The binder covers a patch of the lipoprotein LpqH from Mycolicibacterium monacense that is made mostly of β-strands, with a few adjoining loops. Aromatic rings and small hydrophobic side chains share this surface with both positive and negative charges.

Target sequence: MNDTAVASLVPRCERRQKYLSVRAGNSRGEITGVLDVGGARPVAKWVKIRDLGGFSGDFWEGGVGSIKTVRNDGDTTELGGTAYGVYTARPHELAQTARFSFEVQC

The binder is a nanobody of 113 residues, numbered sequentially along its chain and not by an antibody scheme.

Starting design: QVQLQESGGGLVQAGGSLRLSCAASGNVSSDDSFGWYRQAPGKEREFVAAIPIINLPKYADSVKGRFTISRDNAKNTVYLQMNSLKPEDTAVYYCASEPPFYWGQGTQVTVSS

Computed backbone of the complex, before any changes:
């Protein structure tokens, strides 16, 4: 997965205080996003991608990857950016940056 | 449902080395991400290193070349080897998984000149 959007996954959403965790997956792979929604604008803290389009990787705020789009407007959450990881078919090769975009309805 | 326990902190002279350990227990998967953050007194917690998946480490610029993160999946343990330590590395070091949710209690590292 380098530019794969994953629109048909089964979503799960959980709110813990100011943090919103959104998760979407199927029988093969999963993406989880964590946002701080306590301020005026949502802030993406972490995105975990596992085996989506053969890619596994992360975005960590301040650490790895980058975020481009963060939207939380009631029951819809959208996250887009880049994750740092590897393709599962070639797990020992050099790290790659993959673009991701997902949108879920809670 | 993940518990993280740091160890290995202490007092060390500048130029010295320490190895921190983070034992993970509970609902841990081999593809979980782990990292290290640190916080000096009066400062914000800052990123040090992460090992998101499949031994693919990433480092903050201030520690590149001096620190090495690794993991032992059989033991569910993540390590931070800290070499060429400087007084500015003095901080409480925290192991993290799925930030902001899972953090260890912290281990103090003090580097004296």

In the starting model, the binder's CDR1 loop meets target Lys48, Arg50 and Asp58. CDR2 reaches across to target Tyr84 and Val86, while CDR3 lies against target Tyr19, Val34 and Trp46. Both loop and framework residues of the binder touch target Trp60.

All structures and outcomes here are computed, and no statement about binding has been tested by experiment. Each trial mutates the best design so far, the incumbent, and is compared with it.

## Trial 1: Pro52Asp and Leu56Phe

Pro52Asp and Leu56Phe, both in CDR2, are predicted to be severely damaging together. Binder Pro52 originally rests on target Asp58, and binder Leu56 on target Tyr84, Gly85, Val86 and Ala95. The mutant cannot be placed on the target with confidence, so its contacts are unknown. Repulsion between aspartates or crowding by the new ring could be responsible. Neither mutation is kept.

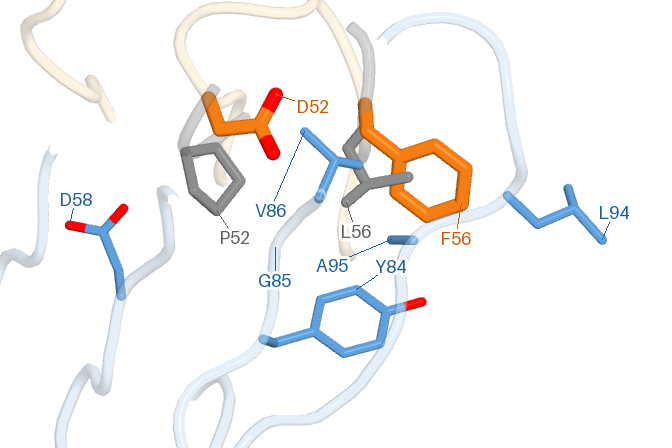
Pro52Asp and Leu56Phe near target Asp58, Tyr84 and Val86, with old side chains in gray, new ones in orange and target residues in blue. Only one of the repeated predictions is pictured each time, with dashes for its possible hydrogen bonds; the text follows the consensus of the predictions, so the two can differ.

## Trial 2: Asp32Thr

Asp32Thr in CDR1 leaves predicted binding unchanged. The aspartate forms a salt bridge with target Lys48, whereas threonine makes no lasting contact. This charge pair seems to add little, perhaps because water competes for both partners. The incumbent retains Asp32.

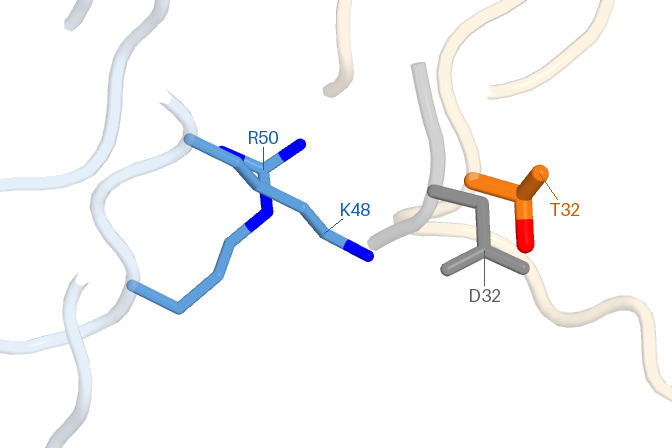
Asp32Thr with target Lys48 and Arg50.

## Trial 3: Lys58Arg

Lys58Arg in CDR2 is predicted to be tolerated, with no gain. Like lysine, arginine lies against target Val64 and Tyr84, and it adds a hydrogen bond to the tyrosine. An extra bond on paper need not improve an interface, and Lys58 stays.

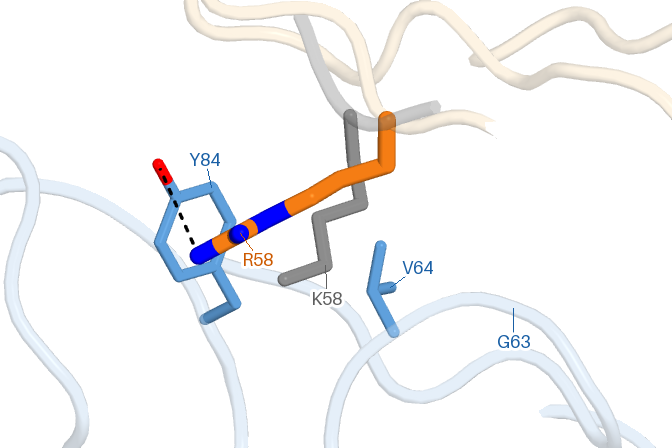
Lys58Arg beside target Val64 and Tyr84.

## Trial 4: Ile53Pro

Ile53Pro in CDR2 is expected to hurt. Isoleucine touches target Arg50 and Ser56, but proline reaches only Arg50, and binder Leu56 loses contact with target Tyr84. Proline restricts the backbone, so it may bend the loop as well as shorten its reach. The mutation is dropped.

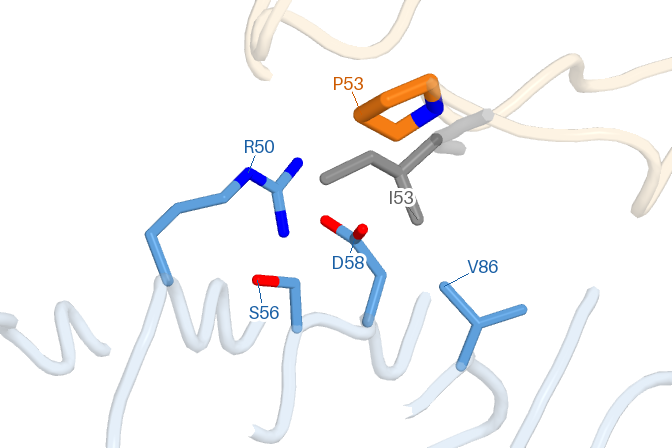
Ile53Pro near target Arg50 and Ser56.

## Trial 5: Pro99Ser

With Pro99Ser in CDR3, predicted binding is improved. The residue trades contact with target Trp60 for target Trp46. Elsewhere, binder Phe47 gains target Val64 and binder Pro100 gains target Lys45, while binder Ile53 slips off target Arg50. These scattered changes suggest that a more flexible loop lets the nanobody settle differently. This design becomes the incumbent.

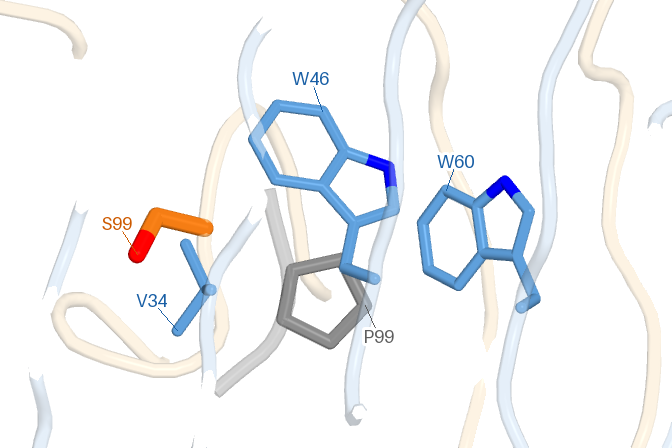
Pro99Ser with target Trp46 and Trp60.

## Trial 6: Pro52Leu

Pro52Leu in CDR2 gives what is expected to be a much stronger binder. Leucine keeps proline's contact with target Asp58 and extends to target Tyr84, while binder Ile54 picks up target Val86. A longer hydrophobic side chain probably fills this space better, although the Tyr84 contact does not appear in every model. Leu52 joins Ser99 in the incumbent.

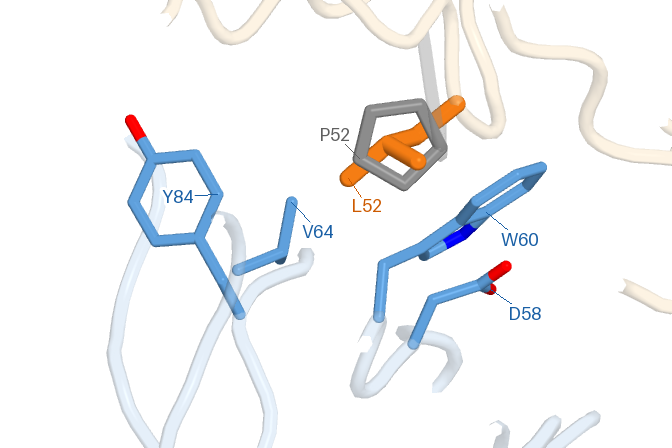
Pro52Leu among target Asp58, Val64 and Tyr84.

## Trial 7: Lys58Gln

Lys58Gln makes no real difference to predicted binding. Glutamine covers target Val64 and Tyr84 just as lysine does. Since arginine also serves, this CDR2 position appears to use the length of its side chain more than the charge. The incumbent is unchanged.

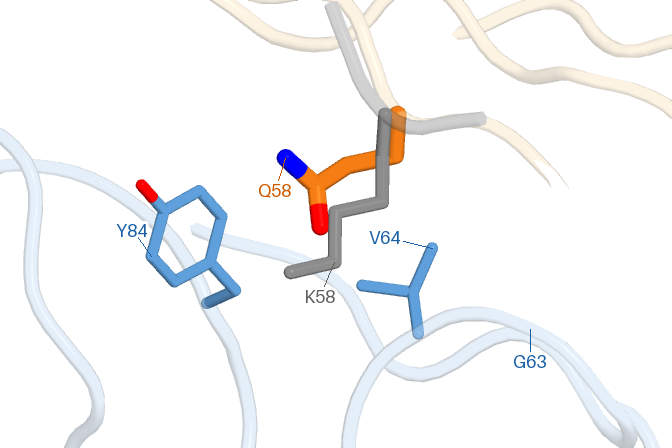
Lys58Gln against target Val64 and Tyr84.

## Trial 8: Pro100Ser and Phe101Trp

The CDR3 pair Pro100Ser and Phe101Trp is predicted to be advantageous. Binder Pro100 lies on target Tyr19, Val34 and Lys45, but serine only grazes target Trp46. Tryptophan keeps phenylalanine's contacts with target Tyr19, Ser21 and Val34, adds Arg16 and Trp46, and hydrogen-bonds to Tyr19 through the backbone. Binder Asp31 also gains a salt bridge to target Lys48.

The larger ring plausibly suits this broad, partly aromatic patch, but the contributions of the two mutations cannot be separated. Both are carried forward.

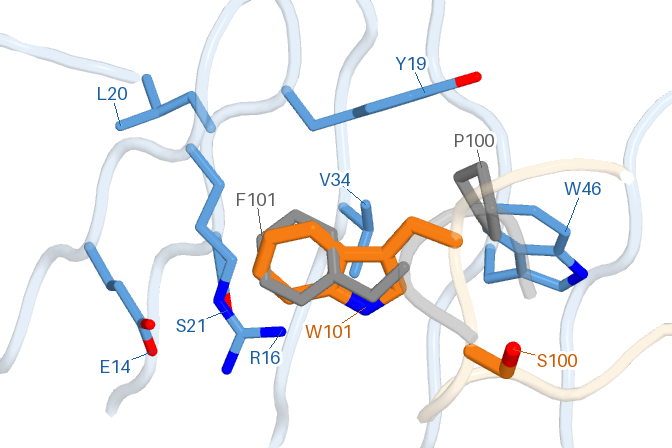
Pro100Ser and Phe101Trp near target Arg16, Tyr19, Val34 and Trp46.

## Trial 9: Gly35Phe

Gly35Phe, at the end of CDR1, sharply reduces predicted binding. Glycine hardly meets target Trp60, while phenylalanine presses on both Trp60 and target Val64. In exchange, binder Ser33, Tyr37 and Phe47 all lose their hold on Trp60. The glycine seems to leave room for the target's ring, and filling that room pushes the surrounding contacts apart. Gly35 stays.

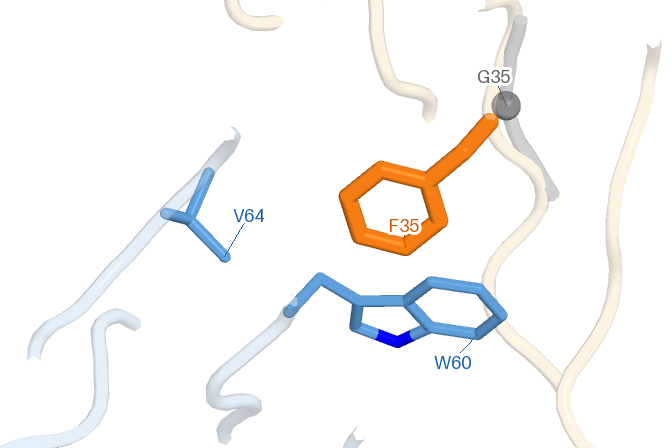
Gly35Phe with target Trp60 and Val64.

## Trial 10: Leu52Ile

Predicted binding is unchanged by Leu52Ile. Isoleucine keeps the contact with target Asp58 and also touches target Val64 and Tyr84, but binder Ile54 loses target Val86 and binder Trp101 loses its backbone bond to target Tyr19. Either branched hydrophobic shape seems to fit, and the incumbent keeps leucine.

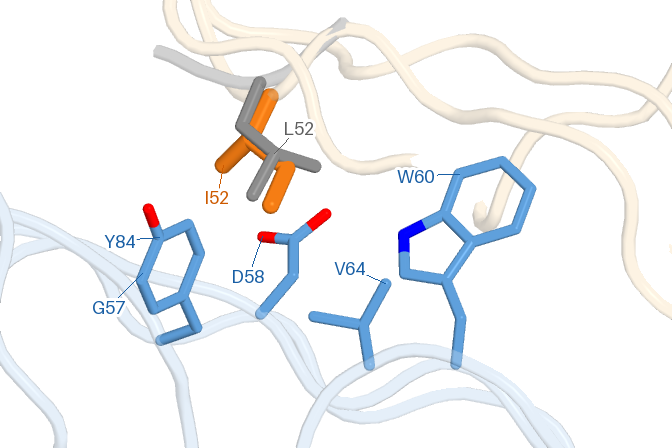
Leu52Ile near target Asp58, Val64 and Tyr84.

## Trial 11: Asp32Glu

Asp32Glu is expected neither to help nor to hurt. The longer acid preserves the salt bridge to target Lys48, though the backbone bond from binder Trp101 to target Tyr19 disappears. Together with the threonine result, this suggests a permissive CDR1 position. Asp32 remains.

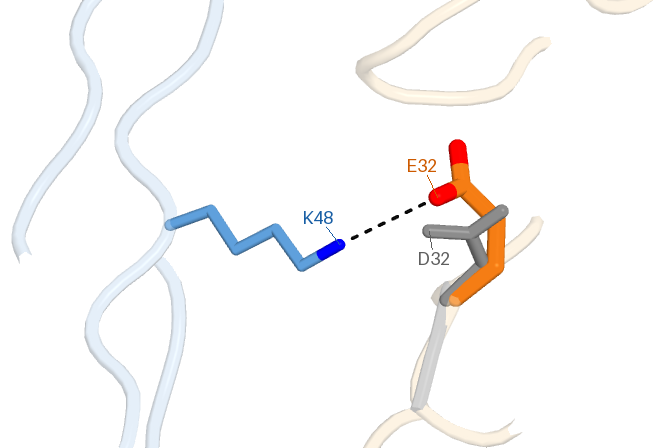
Asp32Glu beside target Lys48.

## Trial 12: Ser33Pro and Leu52Asn

Combining Ser33Pro in CDR1 with Leu52Asn in CDR2 yields what is expected to be a far weaker binder. Serine hydrogen-bonds to target Arg50 and Asp58 and touches Trp60. Proline contacts target Lys48, Asp58 and Trp60 but has no hydroxyl for those bonds. Asparagine only brushes target Asp58, where leucine sits firmly, and binder Asp31 loses its salt bridge to target Lys48. Either the missing bonds or the looser packing could explain the drop, and both mutations are discarded.

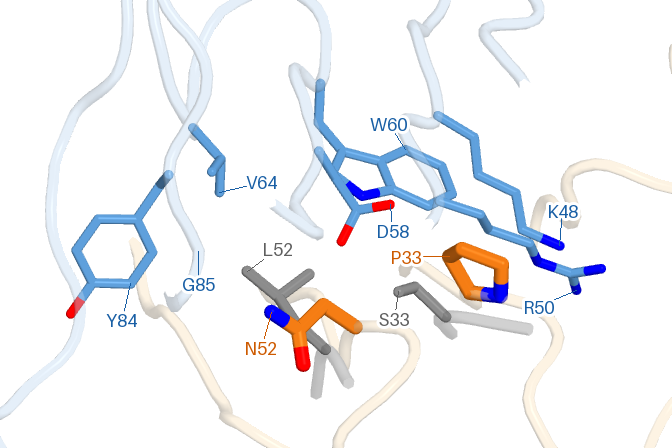
Ser33Pro and Leu52Asn around target Arg50, Asp58, Trp60 and Tyr84.

## Trial 13: Ile54Arg

Ile54Arg in CDR2 is predicted to be tolerated but no better. Arginine rests on target Val86 and Pro91 as isoleucine does, with small gains and losses elsewhere. Its hydrocarbon stem can presumably supply the packing while its charge points toward water. Ile54 is retained.

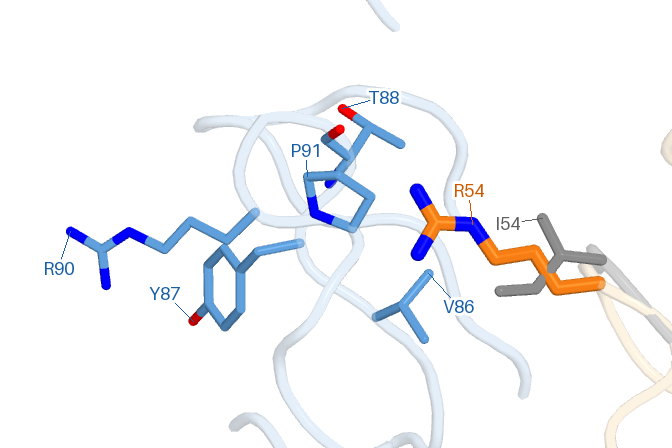
Ile54Arg next to target Val86 and Pro91.

## Trial 14: Asp31Glu

With Asp31Glu in CDR1, predicted binding stays level. Aspartate forms salt bridges with target Lys48 and Arg50. Glutamate loses these, yet keeps the packing and backbone hydrogen bond to Arg50. The salt bridges therefore look dispensable, though the incumbent keeps Asp31.

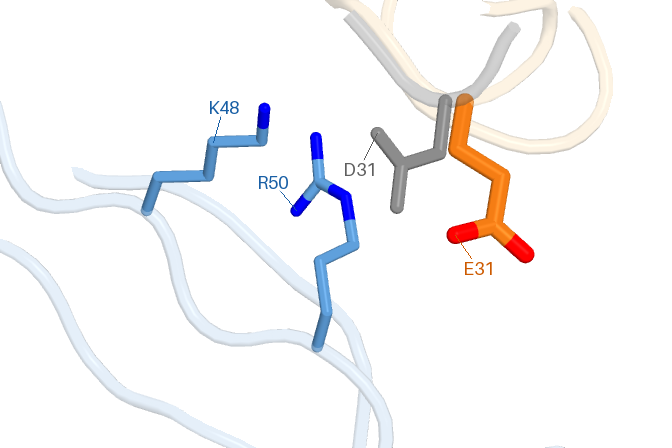
Asp31Glu with target Lys48 and Arg50.

## Trial 15: Ser33Tyr and Ser97Phe

Ser33Tyr in CDR1 and Ser97Phe in CDR3 are together expected to hurt badly. Tyrosine touches target Arg50, Asp58 and Trp60 and still hydrogen-bonds to Asp58, but serine's bond to Arg50 is gone. Binder Ser97 skims target Trp46 and Trp60, whereas phenylalanine finds no stable partner. Binder Ala96 also comes off Trp60. One or both rings may be too bulky here, and neither is adopted.

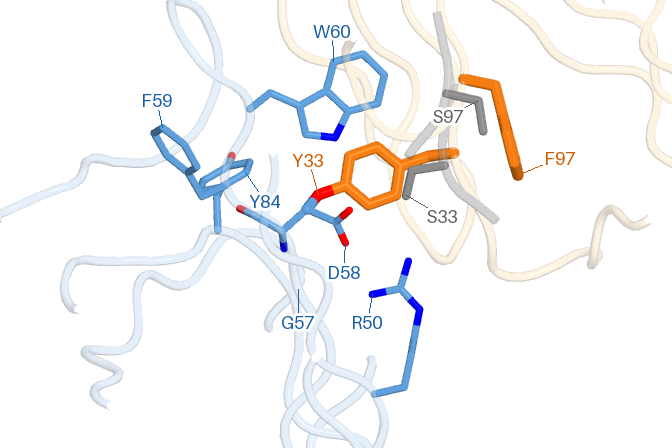
Ser33Tyr and Ser97Phe near target Arg50, Asp58 and Trp60.

## Trial 16: Ser33Thr and Ser97Gly

Predicted binding is reduced by Ser33Thr with Ser97Gly. Threonine keeps the hydrogen bond to target Asp58, but loses serine's bond to target Arg50 and its contact with Trp60. Glycine, like the serine it replaces, makes only a glancing contact with target Trp60. The incumbent stands.

All the Ser33 replacements lose the Arg50 bond and lower predicted binding. That points toward the serine, although each comes with a second mutation that could be responsible.

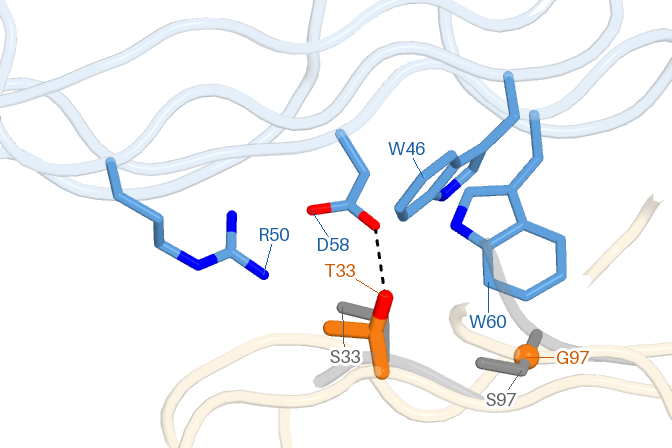
Ser33Thr and Ser97Gly with target Arg50, Asp58 and Trp60.

## Trial 17: Asp31Trp and Ala96Phe

Asp31Trp in CDR1 plus Ala96Phe in CDR3 is predicted to be highly damaging. Tryptophan gives up the salt bridges to target Lys48 and Arg50, keeps the other contacts with Arg50 and adds target Ser56. Phenylalanine extends alanine's contact with target Trp60 to Trp46, while binder Gln1 loses its hydrogen bond to target Arg16. Glutamate at position 31 sheds the same salt bridges without a predicted cost, so bulk at one or both sites is the likelier cause. Neither mutation is kept.

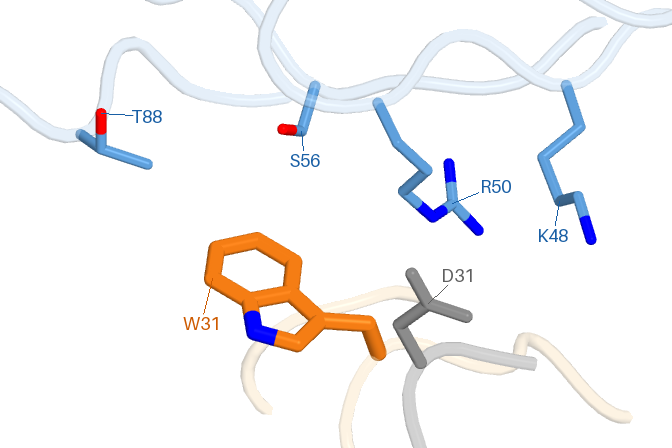
Asp31Trp near target Lys48, Arg50 and Ser56.

## Trial 18: Glu98Val

Glu98Val in CDR3 has no appreciable effect on predicted binding. Both side chains lie against target Trp46, Lys48 and Trp60, and valine removes a negative charge close to target Asp58. That might be expected to help, but contacts elsewhere are both gained and lost, and they do not explain why no benefit appears. Glu98 stays.

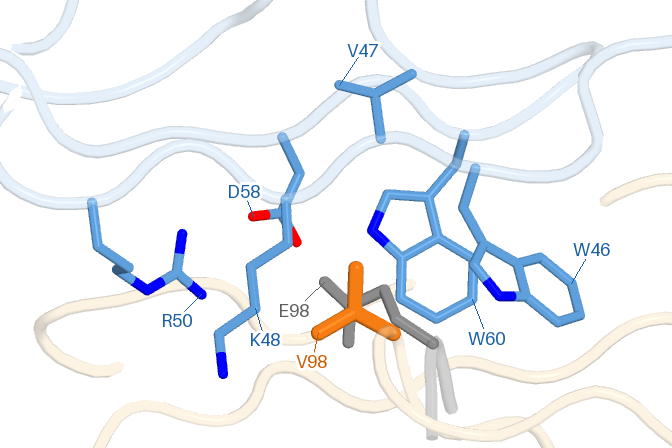
Glu98Val among target Trp46, Lys48, Asp58 and Trp60.

## What the predictions favor

The best design overall is the one from trial 8, carrying Pro52Leu, Pro99Ser, Pro100Ser and Phe101Trp. Its interface is modelled with confidence, and it is expected to be a much stronger binder than the starting design.

Final design: QVQLQESGGGLVQAGGSLRLSCAASGNVSSDDSFGWYRQAPGKEREFVAAILIINLPKYADSVKGRFTISRDNAKNTVYLQMNSLKPEDTAVYYCASESSWYWGQGTQVTVSS

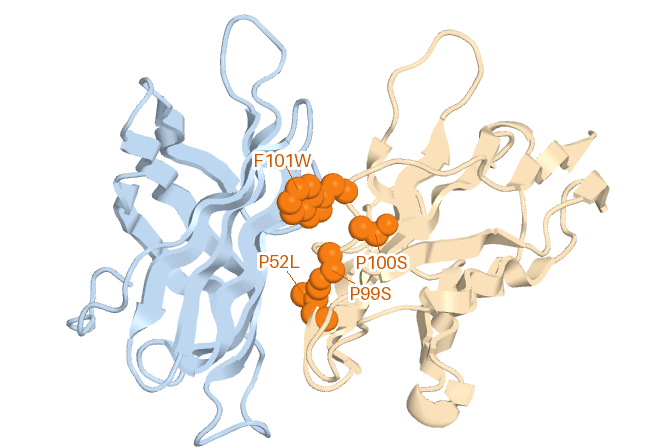
The whole final complex, with the target in pale blue, the binder in pale orange and the side chains that differ from the start as orange spheres.

The predictions favor a binder that makes room for target Trp60. Binder Tyr37 and Phe47 surround it along with the small Ser33, Gly35, Ala50 and Ala96. Serine at position 33 also links target Arg50 and Asp58 through hydrogen bonds.

In CDR2, the models prefer leucine or isoleucine at position 52, over target Asp58 and near Tyr84, and isoleucine over proline at 53. In CDR3, they favor serine over proline at 99, and the combination of Ser100 with Trp101, whose ring spreads over target Arg16, Tyr19, Val34 and Trp46. Binder positions 32, 54, 58 and 98 accept changes of charge, with no predicted gain.

The clearest thing to avoid is a large ring at binder position 35. Aromatics at 31, 33, 56, 96 and 97, polar residues at 52 and any replacement of Ser33 also call for caution, though the evidence comes only from paired mutations. Overall, predicted binding to this surface responds more to a close, uncrowded fit than to individual salt bridges.